A tryptophan in a loop, next to an arginine, is the most distinctive residue of this site on acylphosphatase from Thermoanaerobacterium sp. RBIITD. The binder is a nanobody, numbered sequentially along its chain. All structures and binding outcomes here are computational estimates, and none has been measured.

Target: MMCVLAIININGIVKIEKKMCIRKGCIPTMKKMVHLKLTGYVQGVGLRYSVYRMACNLNITGYAKNLYDGSVEIVAEGDEENIKELIYYIKNGLRWAQVDNVEEKWEDYKGEYSNFDIR

Starting nanobody: QVQLQESGGGLVQAGDSLRLSCTTSGSTSNIDMLGWFRQAPGEEREFGASISSDGITYYADSVKGRFTISRDNAKNTVYLQMNSLKAEDTAVYYCAARQRLSPTSSKVTIYWGQGTQVTVSS

Structure prediction before any mutation:
């Protein structure tokens, strides 16, 4: 399956070791790239490190970089749904940052990054 | 308006311990997290440790196991106990407070102290 077959209904269907197709139907997840610009109280508060750790947990590659105008630039490549989870974390899960706005520019996946860097 | 005043910094030798204190005053309702950040010369200020109003603590990997954050609500004071200090711990240490606009609001303001210097020599 890839799609979970599979024929097993999940609401209970199998979870292949791979946790694979149980995910809703067999819609393939797409790899994407996003450019984010975060504004607010986003520098000097541990944001880039927090994003780095979450990105690693989500198998997202790219980087987080402080810009001279006080904003943070993030480039993220990976599974689109995992990138959406990262964005949700940035908006709602950071303890010391206050993110006032997140600009998102989604693009096709390019595969340019092998890890996630703090720049 | 929240005011934060750090104290306890100084010059110590590698391996020594030092305890920082930070008192909070002013309009302190709805402060839901207190913490310590540090900034070495030429570097961005980085997270060190924090403690929530519920007592949950968080630590950066670089200090976990060596630093302990605690608070005394009766004295409006948060402490950072720093053990096994290393030269890499040399920095200005800043106390920080996170205050919510109201008990249920997602909007916060971060207040910072003036900083206290910690210098660890070999």
């Amino acid at each position: 399956m890839m799609c979970v077959l599979a024929i097993i209904n999940i609401n209970g269907i199998v979870k292949i070791e791979k946790k694979m197709c149980i995910r809703k139907g067999c819609i393939p997840t797409m790899k994407k790239m996003v450019h984010l610009k975060l504004t607010g109280y986003v520098q000097g508060v541990g944001l880039r490190y927090s994003v780095y750790r979450m990105a690693c947990n989500l198998n997202i590659t790219g980087y987080a970089k402080n810009l001279y105008d006080g904003s943070v630039e993030i480039v993220a490549e990976g599974d689109e749904e995992n990138i959406k989870e990262l964005i949700y974390y940035i908006k709602n899960g950071l303890r010391w940052a206050q993110v006032d706005n997140v600009e998102e520019k989604w693009e096709d996946y390019k595969g340019e990054y092998s890890n996630f860097d703090i720049r | 308006q929240v005011q934060l005043q750090e104290s306890g910094g100084g010059l110590v030798q590698a391996g020594d311990s030092l305890r920082l204190s930070c008192t909070t005053s002013g309009s302190t309702s709805n402060i839901d997290m207190l913490g310590w950040f540090r900034q070495a010369p030429g570097e961005e200020r980085e997270f060190g440790a924090s403690i929530s109003s519920d007592g949950i603590t968080y630590y950066a990997d670089s200090v976990k196991g060596r630093f302990t954050i605690s608070r005394d609500n009766a004295k409006n004071t948060v402490y950072l106990q720093m053990n096994s200090l290393k030269a890499e711990d040399t920095a200005v240490y800043y106390c920080a407070a996170r205050q919510r606009l109201s008990p249920t609001s997602s909007k916060v303001t971060i207040y910072w102290g003036q900083g206290t210097q910690v210098t660890v020599s070999s």

At the start, the target's Trp96 is surrounded by the binder's Met33, Phe37, Phe47, Ser50, Ala96, Arg98 and Ile110. Its neighbour Arg95 meets the binder's Met33, Tyr58 and Arg98. Each step alters the current lead, the best design so far, and is compared with it.

## Step 1: A96W

A96W is predicted to impair binding severely. The binder's Ala96, in CDR3, lies against the target's Trp96. With tryptophan there, no reliable complex emerges, probably because the new ring needs space that the target's ring occupies.

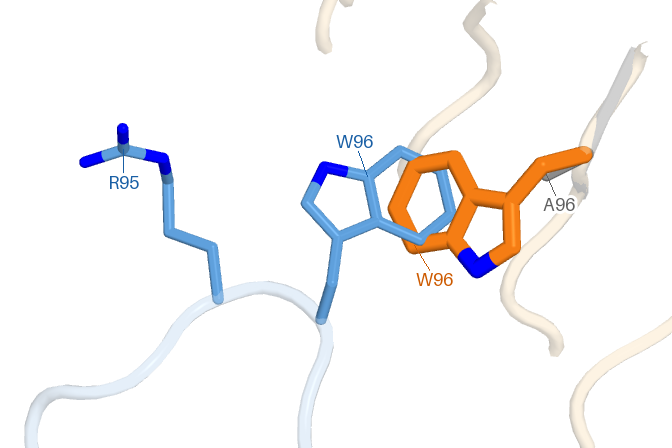
A96W overlaid on the earlier pose near target Arg95 and Trp96, with the old side chain gray, the new one orange and target residues blue. These views use one predicted model apiece and draw its polar contacts as dashes; the text follows the consensus of the predictions, so the two can differ.

## Step 2: S50D

S50D is expected to help. In CDR2, Ser50 simply rests against the target's Trp96. Aspartate keeps that contact, hydrogen-bonds to Trp96 and forms a salt bridge with the target's Arg95. These polar pairings plausibly outweigh a lost contact between binder Trp112 and target Val45. This variant becomes the current lead.

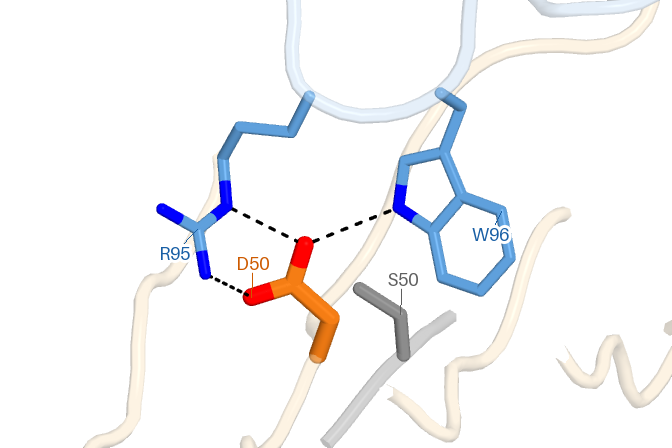
S50D beside target Arg95 and Trp96.

## Step 3: D50L

With D50L, the nanobody is predicted to bind far worse. Leucine resembles aspartate in shape but can offer neither the salt bridge to target Arg95 nor the hydrogen bond to Trp96. Its placement on the target becomes uncertain, suggesting that hydrophobic contact is a poor substitute here.

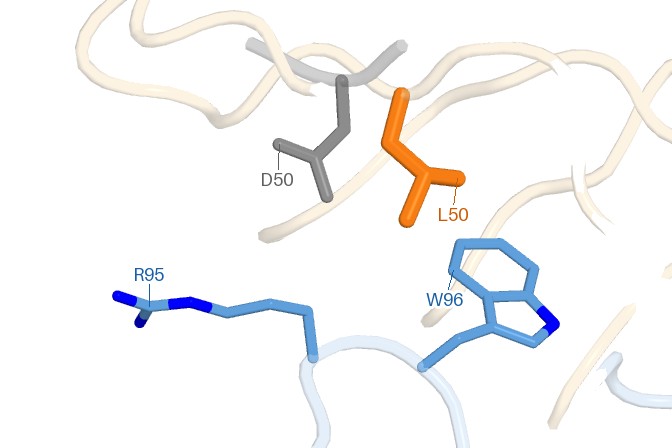
D50L beside target Arg95 and Trp96.

## Step 4: D50Y+S106I

D50Y+S106I is predicted to destabilize the complex greatly, leaving no dependable binding arrangement. Tyrosine removes the charge paired with target Arg95, while isoleucine replaces a CDR3 serine that only grazes target Gln98. Losing aspartate is the likelier cause, although the pair does not separate the effects.

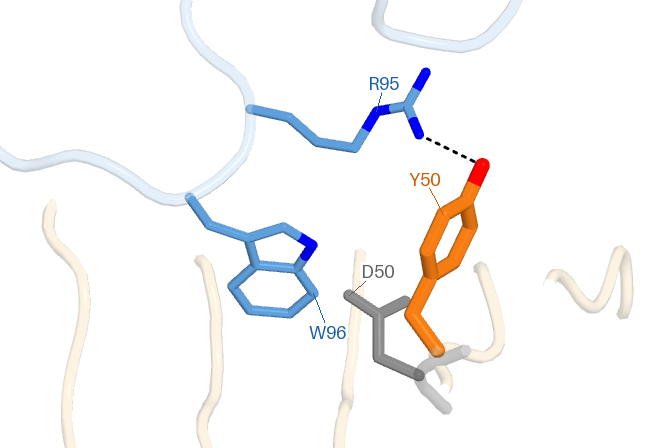
D50Y beside target Arg95 and Trp96.

## Step 5: G35W+A96V

G35W+A96V is expected to hurt badly. Gly35 in CDR1 lies just within reach of the target's Trp96, and the binder's Ala96 touches it directly. The variant has no well-defined fit, and either enlargement could be crowding that ring.

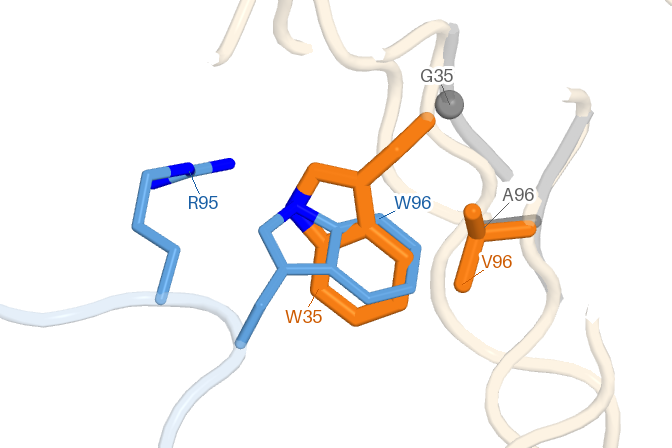
G35W+A96V overlaid on the earlier pose near target Arg95 and Trp96.

## Step 6: L34I+G35E

Much worse binding is predicted for L34I+G35E. Both CDR1 positions have only marginal contact with target Trp96 in the current lead, and the new complex cannot be modelled reliably. Glutamate adds bulk and charge where there was no side chain, making it the stronger suspect.

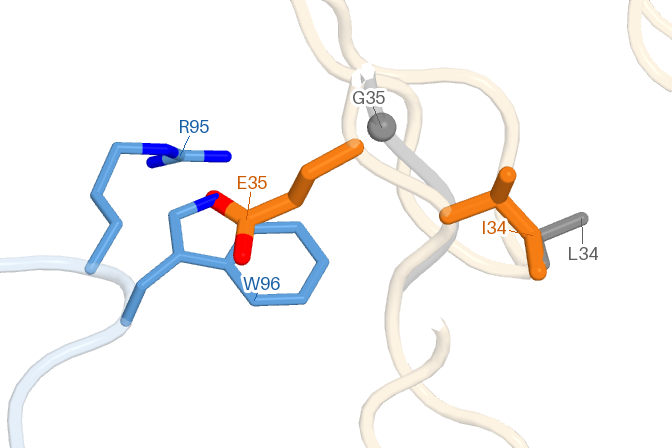
L34I+G35E overlaid on the earlier pose near target Arg95 and Trp96.

## Step 7: G35W

G35W alone is predicted to impair binding sharply, again without a clear placement. Glycine's faint contact with target Trp96 may matter less than the room it leaves. This replacement is enough to account for step 5, so the effect of A96V remains unknown.

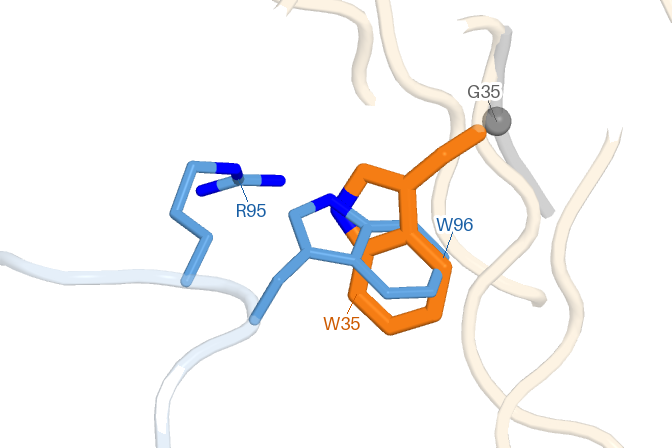
G35W overlaid on the earlier pose near target Arg95 and Trp96.

## Step 8: I110N

I110N leaves predicted binding about the same. Ile110 in CDR3 leans on the target's Tyr41 and Trp96. Asparagine still touches Trp96 and hydrogen-bonds to its backbone, but loses Tyr41, as does the binder's Trp112, which had hydrogen-bonded to it. Gains and losses appear to cancel, and the current lead stands.

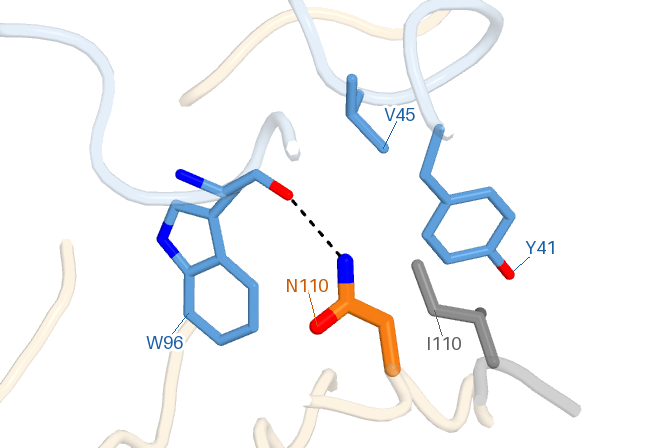
I110N among target Tyr41, Val45 and Trp96.

## Step 9: A96Y

A96Y is expected to hurt considerably. Alanine's methyl group fits against the target's Trp96, whereas tyrosine yields no trustworthy complex. As in step 1, an aromatic ring seems too large.

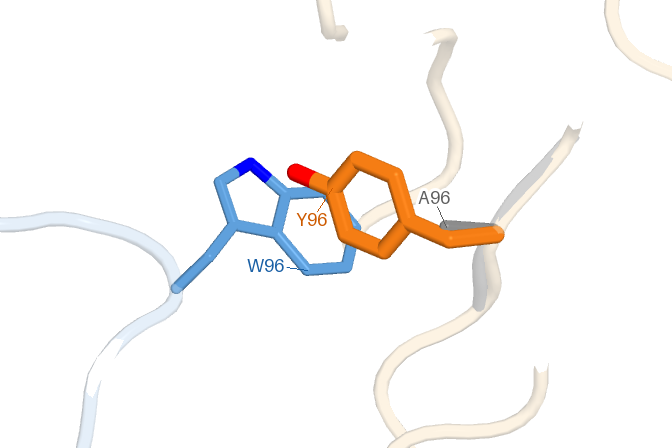
A96Y overlaid on the earlier pose near target Trp96.

## Step 10: L34K

Little change in binding is expected from L34K. Lysine, like leucine, only brushes target Trp96, although binder Trp112 loses its hydrogen bond to target Tyr41. The replacement is not kept. Such tolerance points toward G35E as the problem in step 6, without proving it.

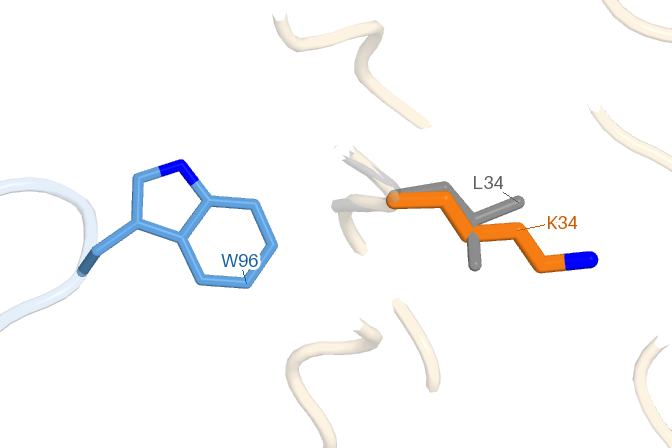
L34K near target Trp96, with the old binder overlaid on the new pose.

## Step 11: R98W

The R98W variant is predicted to bind worse. The binder's Arg98, in CDR3, lies along target Trp96 and hydrogen-bonds to the backbone of Arg95. Tryptophan touches both residues but lacks that bond, and binder Met33 also loses contact with Arg95. Arginine's long, flexible hydrogen-bond donor seems better suited to this loop.

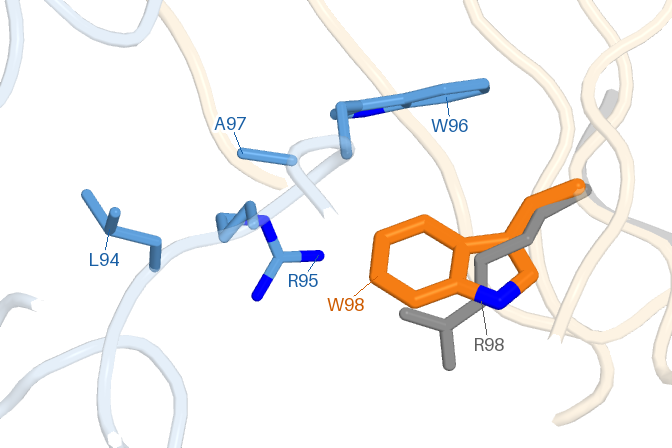
R98W beside target Leu94, Arg95, Trp96 and Ala97.

## Step 12: V108E

V108E makes no appreciable difference to predicted binding and is not retained. Val108 in CDR3 touches the target's Gln98 and hydrogen-bonds to it through the binder's backbone. Glutamate hardly reaches Gln98, so this contact appears dispensable.

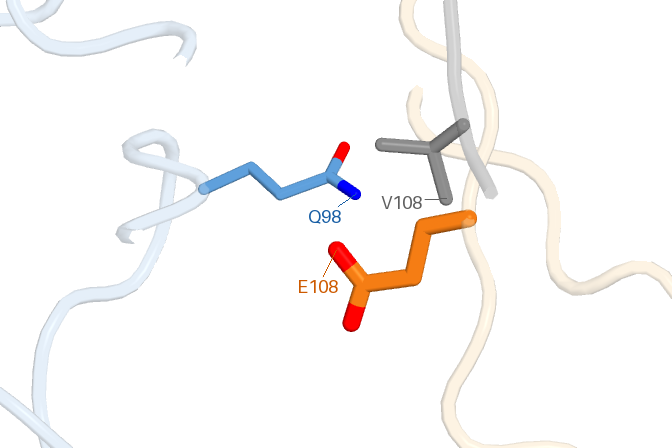
V108E near target Gln98.

## Step 13: D50F+Y58N

Together, D50F+Y58N are predicted to destabilize the complex substantially. Phe50 touches target Arg95 and Trp96 but loses aspartate's salt bridge and hydrogen bond. Asn58, also in CDR2, gives up most of tyrosine's contact with Arg95.

Elsewhere, the binder's Arg98 and Val108 lose contact with target Trp96 and Gln98 respectively, while the framework gains contact with target Gly44 and Val45. Neither replacement is isolated, but every variant that removes Asp50 has fared poorly.

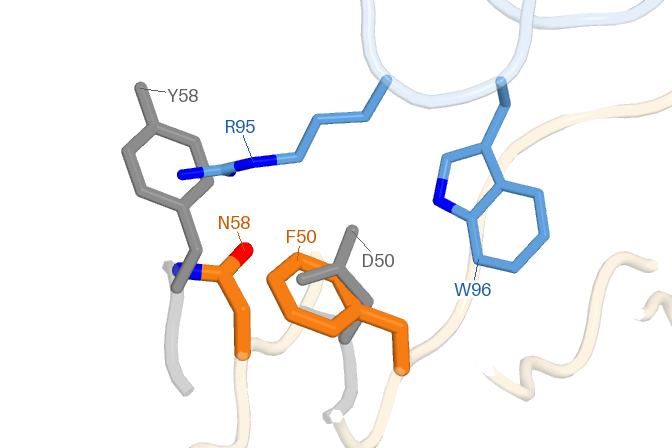
D50F+Y58N beside target Arg95 and Trp96.

## Step 14: A96H

A96H is predicted to impair binding markedly. Histidine is smaller than tyrosine or tryptophan, yet it too leaves the binder's position unresolved. The space that alanine fills against target Trp96 apparently cannot take even this ring.

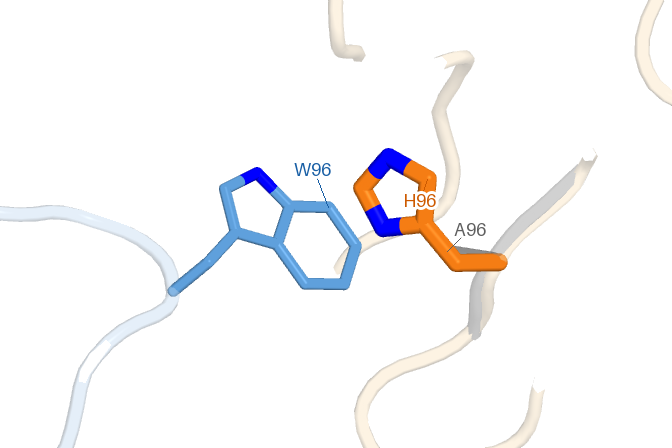
A96H overlaid on the earlier pose near target Trp96.

## Step 15: M33Y

Binding is expected to stay roughly level with M33Y, so the current lead is unchanged. Tyrosine at this CDR1 position touches target Arg95 and Trp96, as methionine does. Binder Arg45 gains contact with target Gly44, while contacts from binder Tyr58, Val108 and Trp112 drop away. The ring seems to fit without any net benefit.

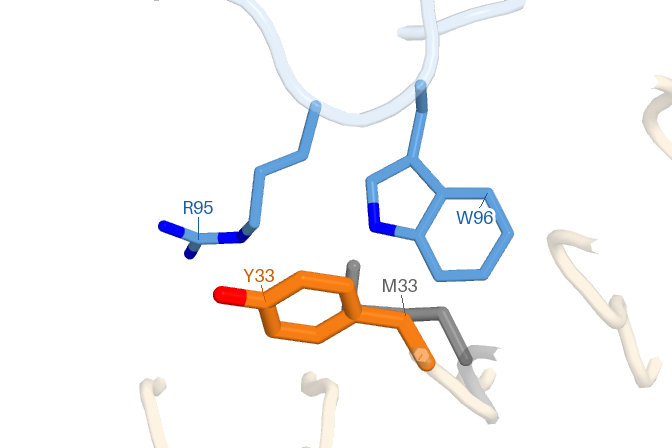
M33Y beside target Arg95 and Trp96.

## Step 16: Y58D

Y58D is predicted to improve binding greatly, and this variant becomes the current lead. Tyr58 only rests against target Arg95. Aspartate keeps that contact and forms salt bridges with both Arg95 and the target's helical Arg53. Pairing with these positive charges probably drives the gain.

The framework contacts also shift. The binder's Phe47 trades target Trp96 for Tyr49, which Ala60 and the backbone of Asp61 now engage too. Binder Val108 loses its backbone hydrogen bond to target Gln98.

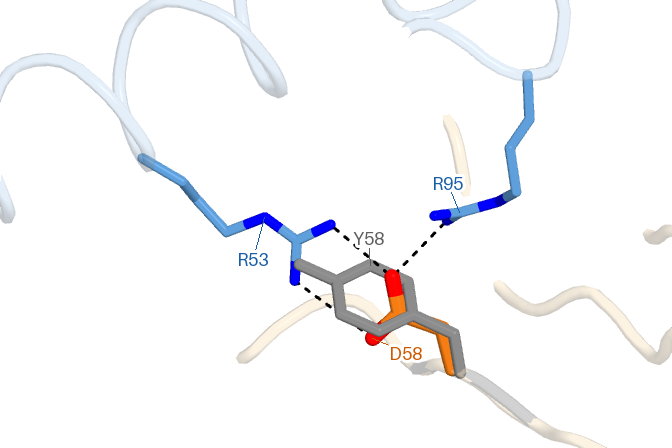
Y58D near target Arg53 and Arg95, with the old binder overlaid on the new pose.

## Step 17: M33L+S52F

M33L+S52F is expected to help, and both replacements are kept. Leu33 preserves methionine's contacts with target Arg95 and Trp96. In CDR2, Ser52 has no consistent partner, whereas Phe52 lies against Arg95. Binder Asp50 loses its close packing with Arg95 but retains the salt bridge. An aromatic ring can pair well with arginine, although neither replacement can be credited alone.

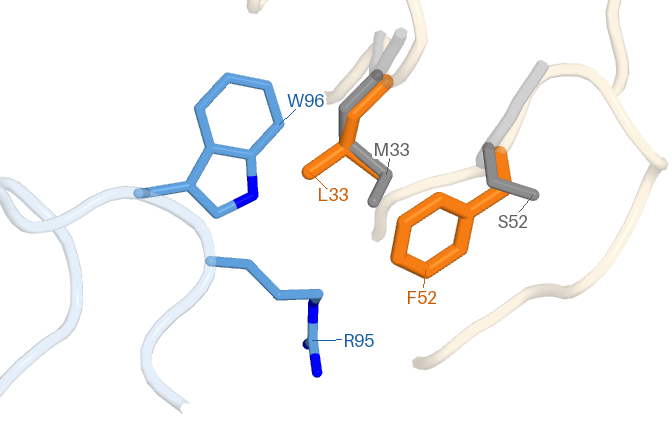
M33L+S52F beside target Arg95 and Trp96.

## What this target wants

The best design carries M33L+S50D+S52F+Y58D. It is predicted to bind far better than the starting nanobody, with a confidently modelled interface.

Final nanobody: QVQLQESGGGLVQAGDSLRLSCTTSGSTSNIDLLGWFRQAPGEEREFGADIFSDGITDYADSVKGRFTISRDNAKNTVYLQMNSLKAEDTAVYYCAARQRLSPTSSKVTIYWGQGTQVTVSS

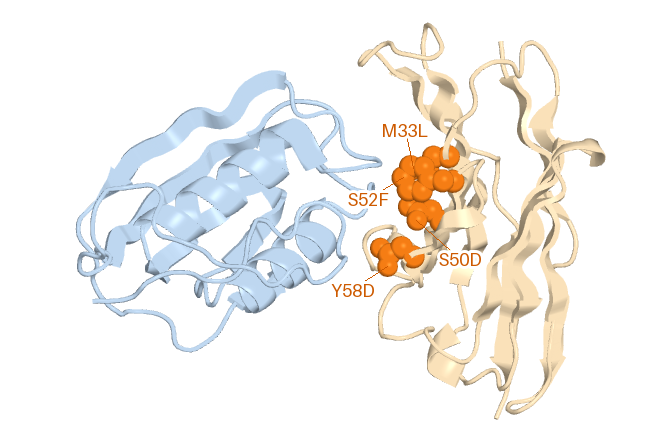
The whole final complex, with the target pale blue, the binder pale orange and side chains that differ from the start as orange spheres.

The predictions favor a snug pocket for the target's Trp96 and negative charge facing its arginines. Binder Asp50 pairs with Arg95 and hydrogen-bonds to Trp96, while Asp58 links Arg95 and Arg53. Leu33 and Phe52 add nonpolar contact along this loop, and the binder's Arg98 holds its backbone. Gly35 and Ala96 appear to leave the room the target's ring needs.

The framework supplies further contacts, though these residues were never replaced. Binder Phe37 meets target Val45 and Trp96, Phe47 meets Tyr49, and Glu44 engages Gly44, Arg48 and Asn66.

Binder positions 33, 34, 108 and 110 tolerate the single replacements tried. The predictions argue against bulk at binder position 35, rings at 96, hydrophobic or aromatic substitutes for Asp50, and trading Arg98's hydrogen bond for tryptophan's larger surface.